# Substitutions in a minibinder against a CHRD domain-containing protein

A proline on a target loop, cradled by the binder's helix, marked the site on this CHRD domain-containing protein from Nitrososphaerota. All structures and binding outcomes were computational estimates, and none was measured.

Target: MLSQACQAKLSPPVSTPATGIAKFNVNPNGNIAYEIDGKNIKGIIGAHISLQNGTDLAQVFNPYVEINGKPEIPTGQVNGQISKGVITVNDLSGPVSGKNVTDLITLMKNNSAYVVVRTQAHENGEIQGVITPSNASAKQPI

Starting binder: MLKATKEEKDGILRVIVPSDKENEAFRIDIFYKDGRPRAKVKRIKNPYFSPSSSNSQQYSPQYIALYVEKIGEVLGLPDVEILSIEELE

The predicted pose of the binder on its target:
């Protein structure tokens, strides 16, 4: 029940060379620090923590930026960090919207939450994996 | 969706790329050298974003380069070469 690390090994449900890993640590203030890394992946349109049925619980990467009035994303290949940040109550959506970060943590610890990285080529997910408790260190707070 | 801003002054095109989760952004100064577009990038405080979180998100140098490539494409400046990336002071 103490601050726990979680991770998800991200692999394709589809044929792709892309892989990744997501790591999570609960901060002393109760929020969730995260880092998502990938290999051989391009055209990322977003990443979320979601239920198995695809319902989003929290957004962990939004690459869109408006340039000259149009939404744009980088389309080159990524080999390394996709996103790093902290999930707070303001990031919660869907069934956990308006609830506490601890409600999301409970789903993550119960293997009920997934990380999904979506791309232009695979809008429903190019790589994904179930979040499980892990020995990923909590010794470096973010 | 956050909006990039651009300003041109003294032969330098300055683009600010914001972030949706932190008070950090990056600034791309694009200029011509030897007939080719070049860029100097600096991490800055996000001047246009009202922070929704107390924690910062850092773009990796790889992702900064990907954003420079996309910005060059959109602005008609392909093959922008990054000369430096300066960290937040």
């Amino acid at each position: 029940m103490l601050s726990q690390a979680c991770q998800a090994k991200l692999s394709p449900p589809v044929s792709t060379p892309a892989t990744g890993i997501a790591k999570f640590n609960v901060n002393p203030n109760g929020n969730i620090a995260y880092e998502i890394d990938g290999k051989n992946i391009k055209g990322i349109i977003g990443a979320h923590i979601s239920l198995q049925n695809g319902t989003d619980l929290a957004q962990v990467f939004n690459p869109y930026v408006e340039i000259n009035g149009k939404p744009e994303i980088p389309t080159g290949q990524v080999n390394g960090q996709i996103s790093k940040g902290v999930i707070t109550v303001n990031d919660l959506s869907g069934p956990v919207s308006g609830k506490n970060v601890t409600d999301l943590i409970t789903l993550m610890k119960n293997n009920s939450a997934y990380v999904v990285v979506r791309t232009q080529a695979h809008e429903n997910g190019e790589i994904q994996g179930v979040i499980t408790p892990s020995n990923a260190s909590a010794k470096q707070p973010i | 969706m956050l909006k990039a801003t651009k300003e041109e002054k003294d032969g330098i095109l300055r683009v600010i790329v914001p972030s949706d989760k932190e008070n950090e952004a990056f600034r791309i100064d694009i200029f011509y050298k030897d007939g080719r577009p070049r860029a100097k990038v600096k991490r800055i405080k996000n001047p246009y974003f009202s922070p929704s979180s107390s924690n910062s998100q850092q773009y990796s140098p790889q992702y900064i380069a990907l954003y420079v490539e996309k910005i060059g494409e959109v602005l008609g400046l392909p093959d922008v070469e990054i000369l430096s990336i300066e960290e937040l002071e």

The 89-residue binder also met the target through its N-terminal strand and a polar loop. Each trial made two substitutions in the incumbent, the best binder so far, which stayed in place unless bettered.

## The polar loop and the start of the helix

Trial 1 combined Tyr48Asn, at a position without steady contact, and Ser53Lys, where serine grazed target Thr88. Predicted binding worsened sharply. Asn48 made no steady contact and Lys53 only brushed target Asp91, leaving the decline unexplained.

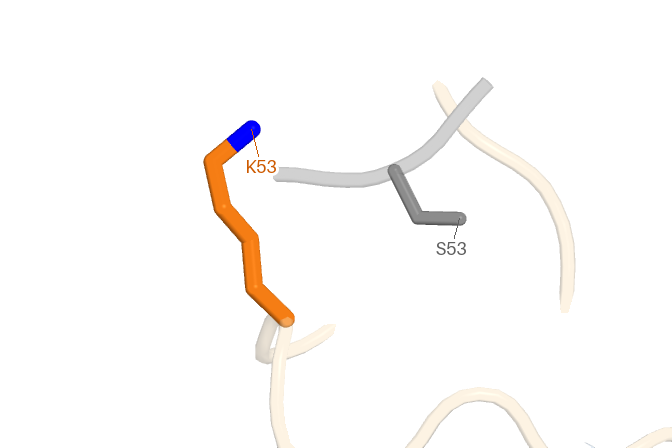
Ser53Lys, with the old binder overlaid on the new pose, shows the old side chain in gray and the new in orange, with no target residue (blue in close-ups) near enough to draw. Dashes in these pictures mark polar contacts in a single prediction; the text goes by what most predictions agree on, which may be fewer bonds.

Trial 2 introduced Ser60Leu and Gln62Ile. Ser60 had rested on target Gln81, while Gln62 lay against target Val78 and Asn79 and hydrogen-bonded to the latter's backbone. The result was a steep decline in predicted binding. Leu60 still met Gln81, but Ile62 made only glancing contacts, and binder Gln58 lost its backbone bond to Gln81. Hydrocarbon side chains may have suited this polar patch poorly.

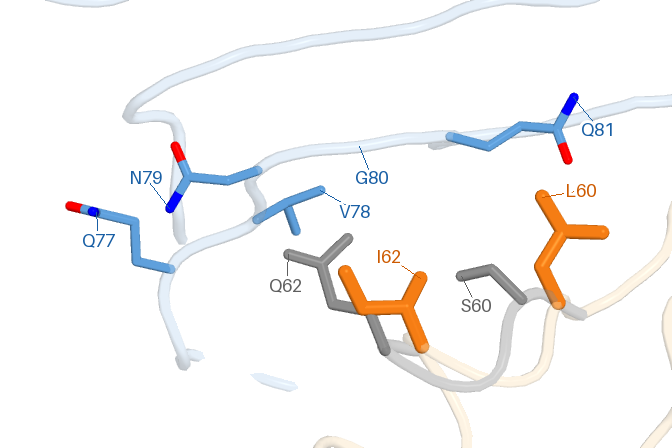
Gln62Ile and Ser60Leu are shown with target Val78, Asn79 and Gln81.

## The N-terminal strand

Trial 3 evaluated Ala4Asp and Asp20Met. Ala4 had paired backbones with target Glu66, and Asp20 had skimmed target Asn62. This binder was predicted to bind more weakly than the incumbent. Neither new residue held a contact, and binder Met1 lost most of its packing. Aspartate, a poor strand former, may also have been repelled by Glu66.

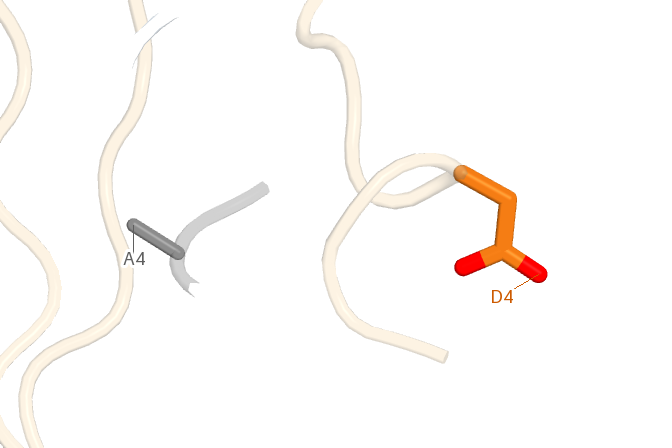
Ala4Asp is shown with the old binder overlaid on the new pose and no target residue in range.

Trial 4 altered the binder by Met1Thr and Leu75Met. Met1 had spanned target Tyr64, Val65, Glu66 and Pro71, whereas Leu75 grazed target Asn68. The modelled grip loosened. Thr1 reached only Tyr64, Met75 remained marginal, and binder Gln58 and Gln62 lost hydrogen bonds. Threonine was perhaps too short to cover methionine's patch.

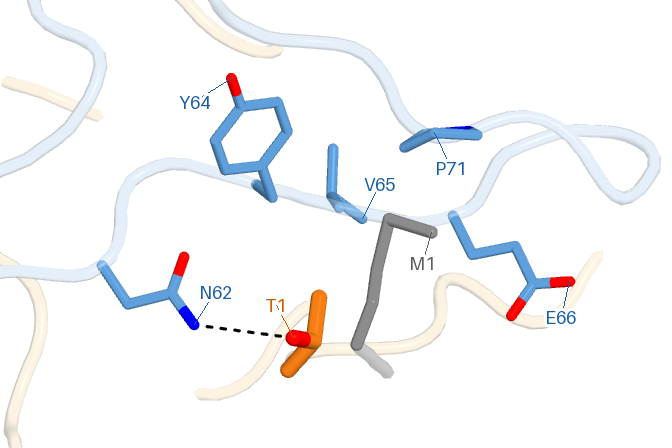
Met1Thr is shown with target Tyr64, Val65, Glu66 and Pro71.

Trial 5 made Leu2Trp and Lys3Ser, where the old residues had met target Glu66 through backbone pairing and packing, respectively. Predicted binding worsened greatly. Both replacements only brushed the target, and binder Met1 lost most of its contacts, suggesting that the strand had been displaced.

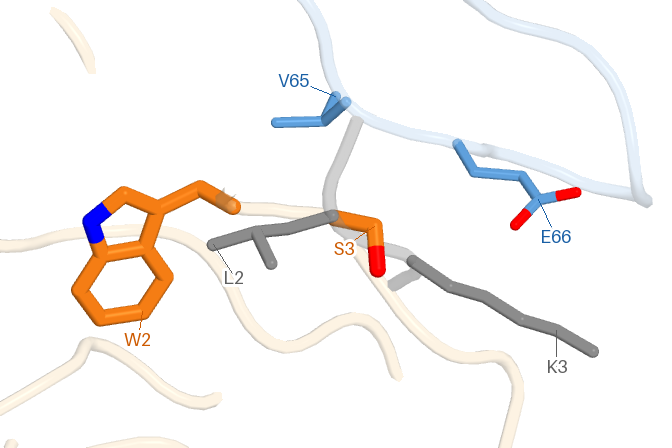
Leu2Trp and Lys3Ser are shown with target Val65 and Glu66.

## The loop, helix and strand together

Trial 6 introduced Asn55Leu and Lys70Ser. Asn55 had lain against target Val86, and Lys70 along target Glu72, Ile73 and Pro74. A large decline in predicted binding followed. The complex could not be modelled with confidence, so neither substitution could be assigned a structural effect.

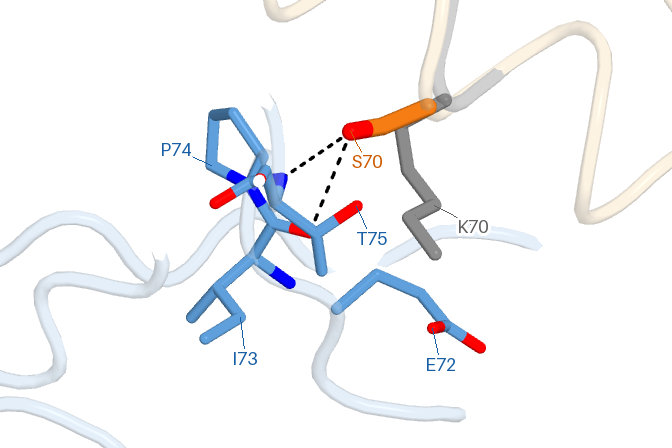
Lys70Ser is shown with target Glu72, Ile73 and Pro74.

Trial 7 evaluated Leu2Phe, again at the position paired with target Glu66, and Gln57Lys, where glutamine had hydrogen-bonded to target Ser83 and touched Lys84. Computed binding was weaker than the incumbent's. Lys57 found target Tyr34, the Val86 backbone and a salt bridge with Asp91, but Phe2 lost the strand pairing. As tryptophan had done likewise, aromatic bulk probably fitted poorly here.

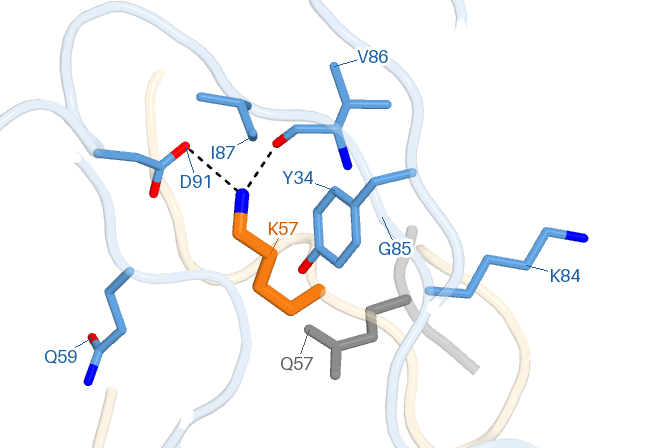
Gln57Lys is shown with target Tyr34, Lys84, Val86 and Asp91.

Trial 8 altered the helix by Leu66Ile and Glu69Lys. Leu66 had covered target Pro74 and Gly76, and Glu69 had grazed Gly76. The predicted grip slackened. Ile66 kept those contacts and added target Thr75, and Lys69 had no steady partner. Binder Tyr63 slipped off Pro74, possibly because the β-branched isoleucine shifted the helix.

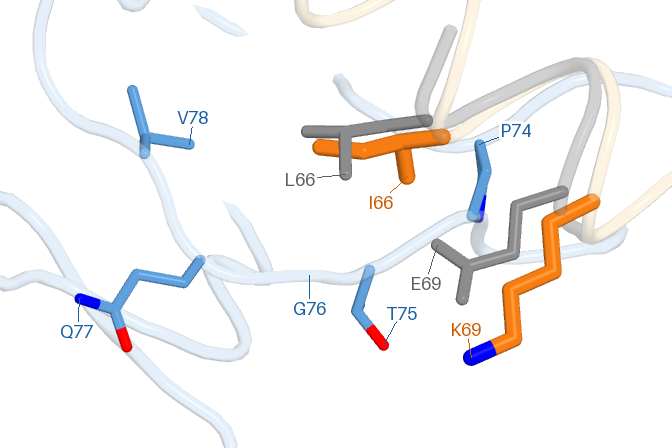
Leu66Ile and Glu69Lys are shown with target Pro74, Thr75 and Gly76.

Trial 9 paired Glu22Asn, at a position without steady contact, with Ser53Lys, again replacing the serine near target Thr88. Predicted binding improved, and both substitutions were carried forward. Neither new residue held a target contact, so the cause was unclear. The decline in trial 1 now seemed more likely to reflect Tyr48Asn or that particular combination.

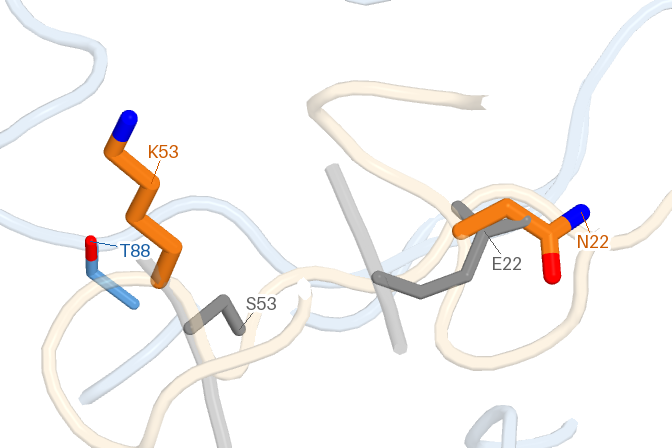
Ser53Lys and Glu22Asn are shown with target Thr88.

Trial 10 introduced Met1Lys and Lys70Gln, replacing the methionine on the target strand and the lysine beside target Glu72, Ile73 and Pro74. Predicted binding declined steeply. Lys1 merely skimmed target Glu66, while Gln70 bonded to target Thr75 but left Glu72. The loss of hydrophobic cover, or of a positive charge near Glu72, could have been responsible.

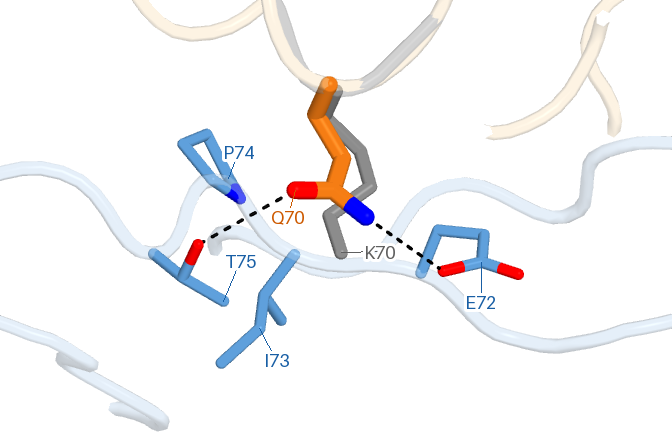
Lys70Gln is shown with target Glu72, Ile73, Pro74 and Thr75.

Trial 11 evaluated Ser54Asp and Tyr63Phe. Ser54 had brushed target Thr88, and Tyr63 had nestled against target Phe61, Pro74, Val78 and Ile82. This binder was expected to bind about as strongly as the incumbent. Phe63 kept those contacts, suggesting that the hydroxyl was dispensable. Asp54 bonded to target Asn29 and Asn31, perhaps offsetting backbone bonds lost by binder Ser52 and Gln58.

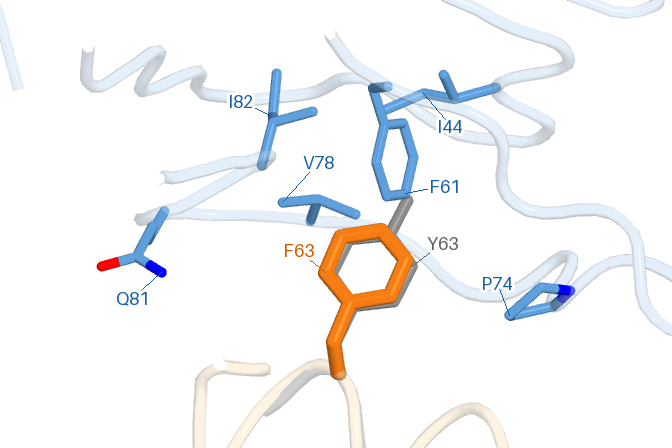
Tyr63Phe is shown with target Phe61, Pro74, Val78 and Ile82.

Trial 12 altered the loop by Asn55Leu and Ser60Leu. In the incumbent, Asn55 hydrogen-bonded to target Asp91 and the Val86 backbone, and Ser60 touched target Gln81. The modelled grip loosened greatly. Leu60 stayed on Gln81, but Leu55, whose side chain cannot hydrogen-bond, lost contact. Each substitution had accompanied a large decline before, though neither was tested alone.

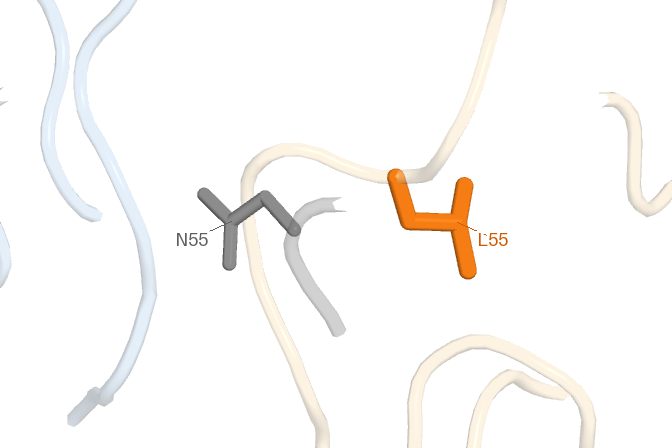
Asn55Leu is shown with the old binder overlaid on the new pose and no target residue in range.

## The binder's sheet and the interface rim

Trial 13 made Lys6Leu and Pro18Ser, where the old residues grazed target Asn68 and Val65, respectively. Predicted binding improved, and both were retained. Leu6 remained marginal and Ser18 had no steady contact. However, binder Leu2 gained backbone pairing with target Tyr64 and packing on Val65, and binder Ala4 reached target Ile67. Removing a strand proline or adding leucine may have helped seat the sheet.

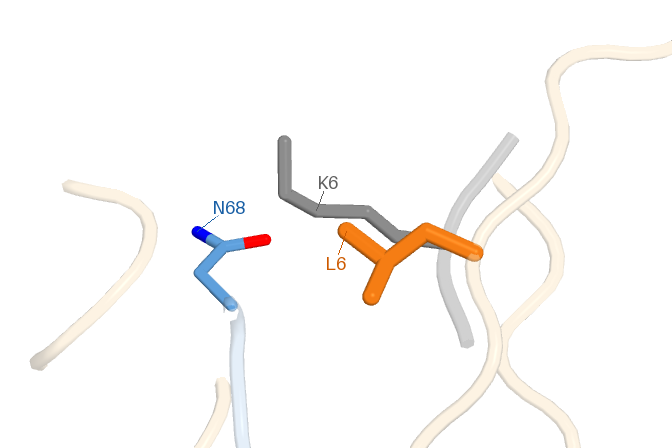
Lys6Leu is shown with target Asn68.

Trial 14 introduced Phe26Ile and Phe49Tyr at positions lacking steady target contact. There was no appreciable shift in predicted binding. Both new residues stayed off the target, which probably explained the tolerance.

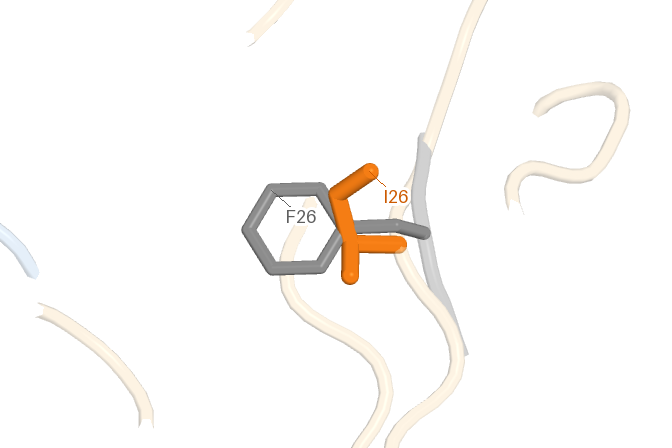
Phe26Ile is shown with no target residue in range.

Trial 15 evaluated Pro37Val and Ser50Asp, also at positions without a steady partner. Computed binding roughly matched the incumbent's. Neither replacement engaged the target, and removing this strand proline brought no evident benefit.

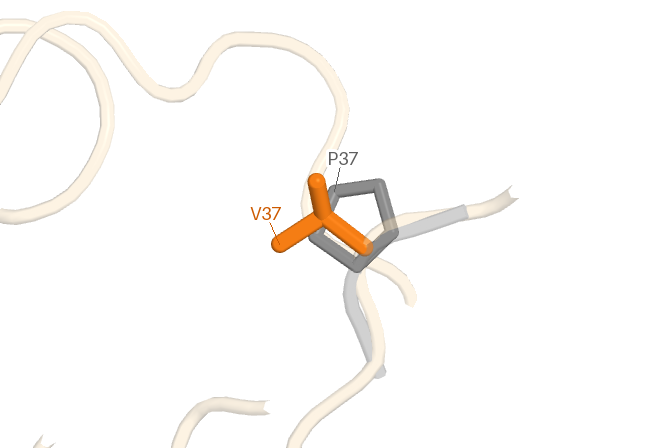
Pro37Val is shown with no target residue in range.

## The helix face

Trial 16 altered the binder by Ser56Tyr and Tyr67Asn. Ser56 had skimmed target Lys84 through Val86, while Tyr67 lay on target Pro63, Val65 and Pro74 and bonded to the Pro63 backbone. The predicted grip loosened. Tyr56 settled against Val86, but Asn67 lost the bond and most packing, probably being too short to span this hydrophobic surface.

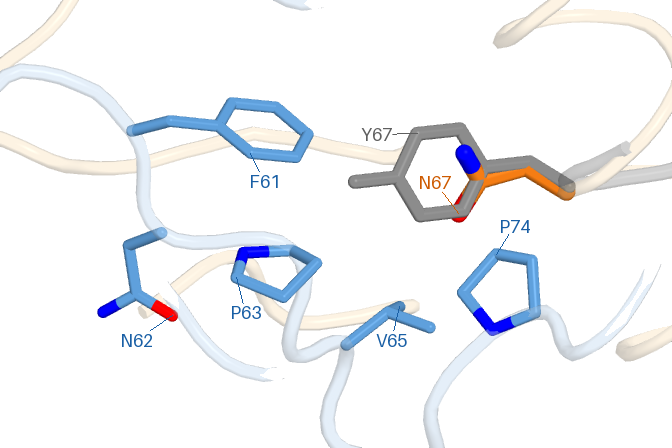
Tyr67Asn is shown with target Pro63, Val65 and Pro74.

Trial 17 combined Gln62Ser, at the position holding target Val78 and Asn79, with Tyr63Phe beside target Phe61. Predicted binding worsened. Phe63 kept its packing and added target Ile44, whereas Ser62 lost the bond to Asn79. Since Phe63 had been tolerated in trial 11, the short serine was the likelier cause.

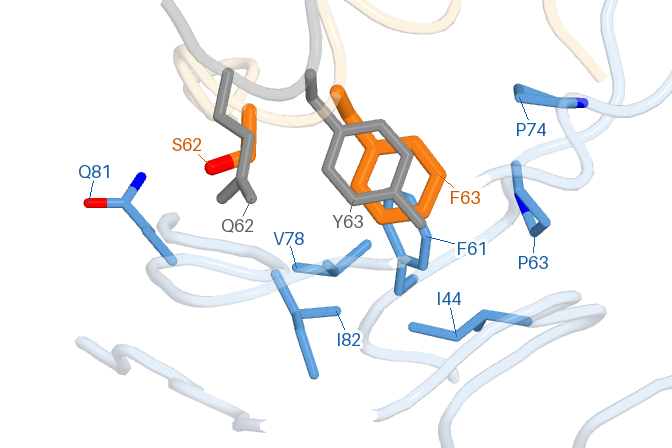
Tyr63Phe and Gln62Ser are shown with target Ile44, Phe61, Val78 and Ile82.

Trial 18 introduced Tyr63Gln and Ile71Val, replacing the ring in the target's hydrophobic patch and an isoleucine resting on target Ile67. Predicted binding showed little shift. Gln63 hydrogen-bonded to target Gln81 and the Ile82 backbone, and Val71 only brushed Ile67. Binder Gln62 lost its bond to target Asn79, but Gln58 gained one to target Gln81. The new polar contacts may have compensated for these losses.

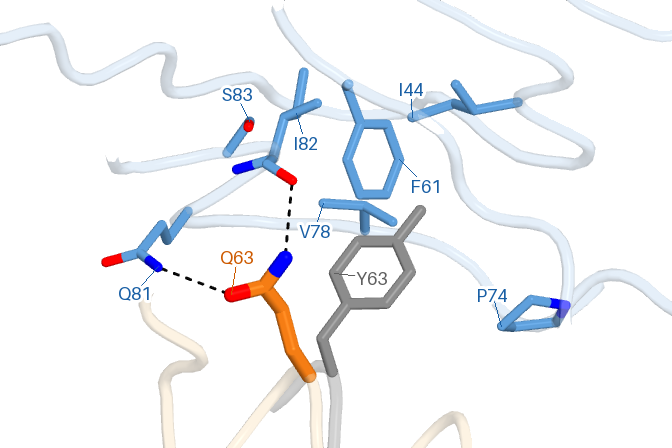
Tyr63Gln is shown with target Phe61, Gln81 and Ile82.

## What the target favored

The best design came from trial 13 and carried Lys6Leu, Pro18Ser, Glu22Asn and Ser53Lys. It had a confidently modelled interface and was predicted to bind far better than the start.

Final binder: MLKATLEEKDGILRVIVSSDKNNEAFRIDIFYKDGRPRAKVKRIKNPYFSPSKSNSQQYSPQYIALYVEKIGEVLGLPDVEILSIEELE

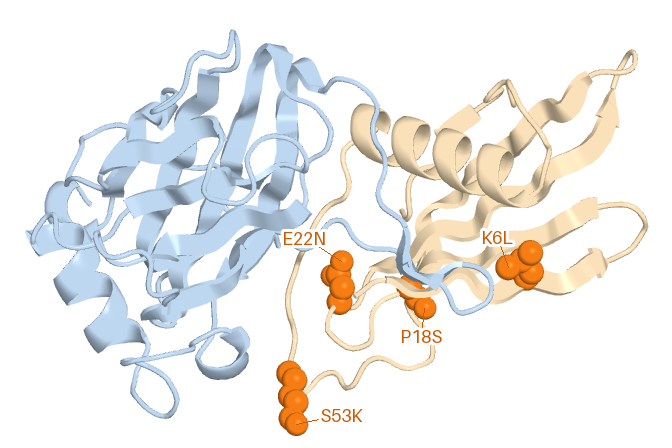
The final complex shows the target in pale blue, the binder in pale orange and the substituted side chains as orange spheres.

The predictions favored a binder strand paired with target Tyr64 and Glu66, with a long hydrophobic Met1, an aliphatic Leu2 and a small Ala4. On the helix, they favored Leu66, an aromatic Tyr67 and a long, charged Lys70 around target Pro74, with Ile71 and Val74 against target Ile67. Binder position 63 accepted a ring or a hydrogen-bonding glutamine, while the polar edge suited binder Asn55, Ser60 and Gln62.

Although paired substitutions left individual effects uncertain, the predictions argued against aromatics at binder position 2, aspartate at 4, leucine at 55 or 60, and shorter side chains at 1, 62, 67 or 70. They favored preserving these contacts and varying the residues at their margins, where both gains arose.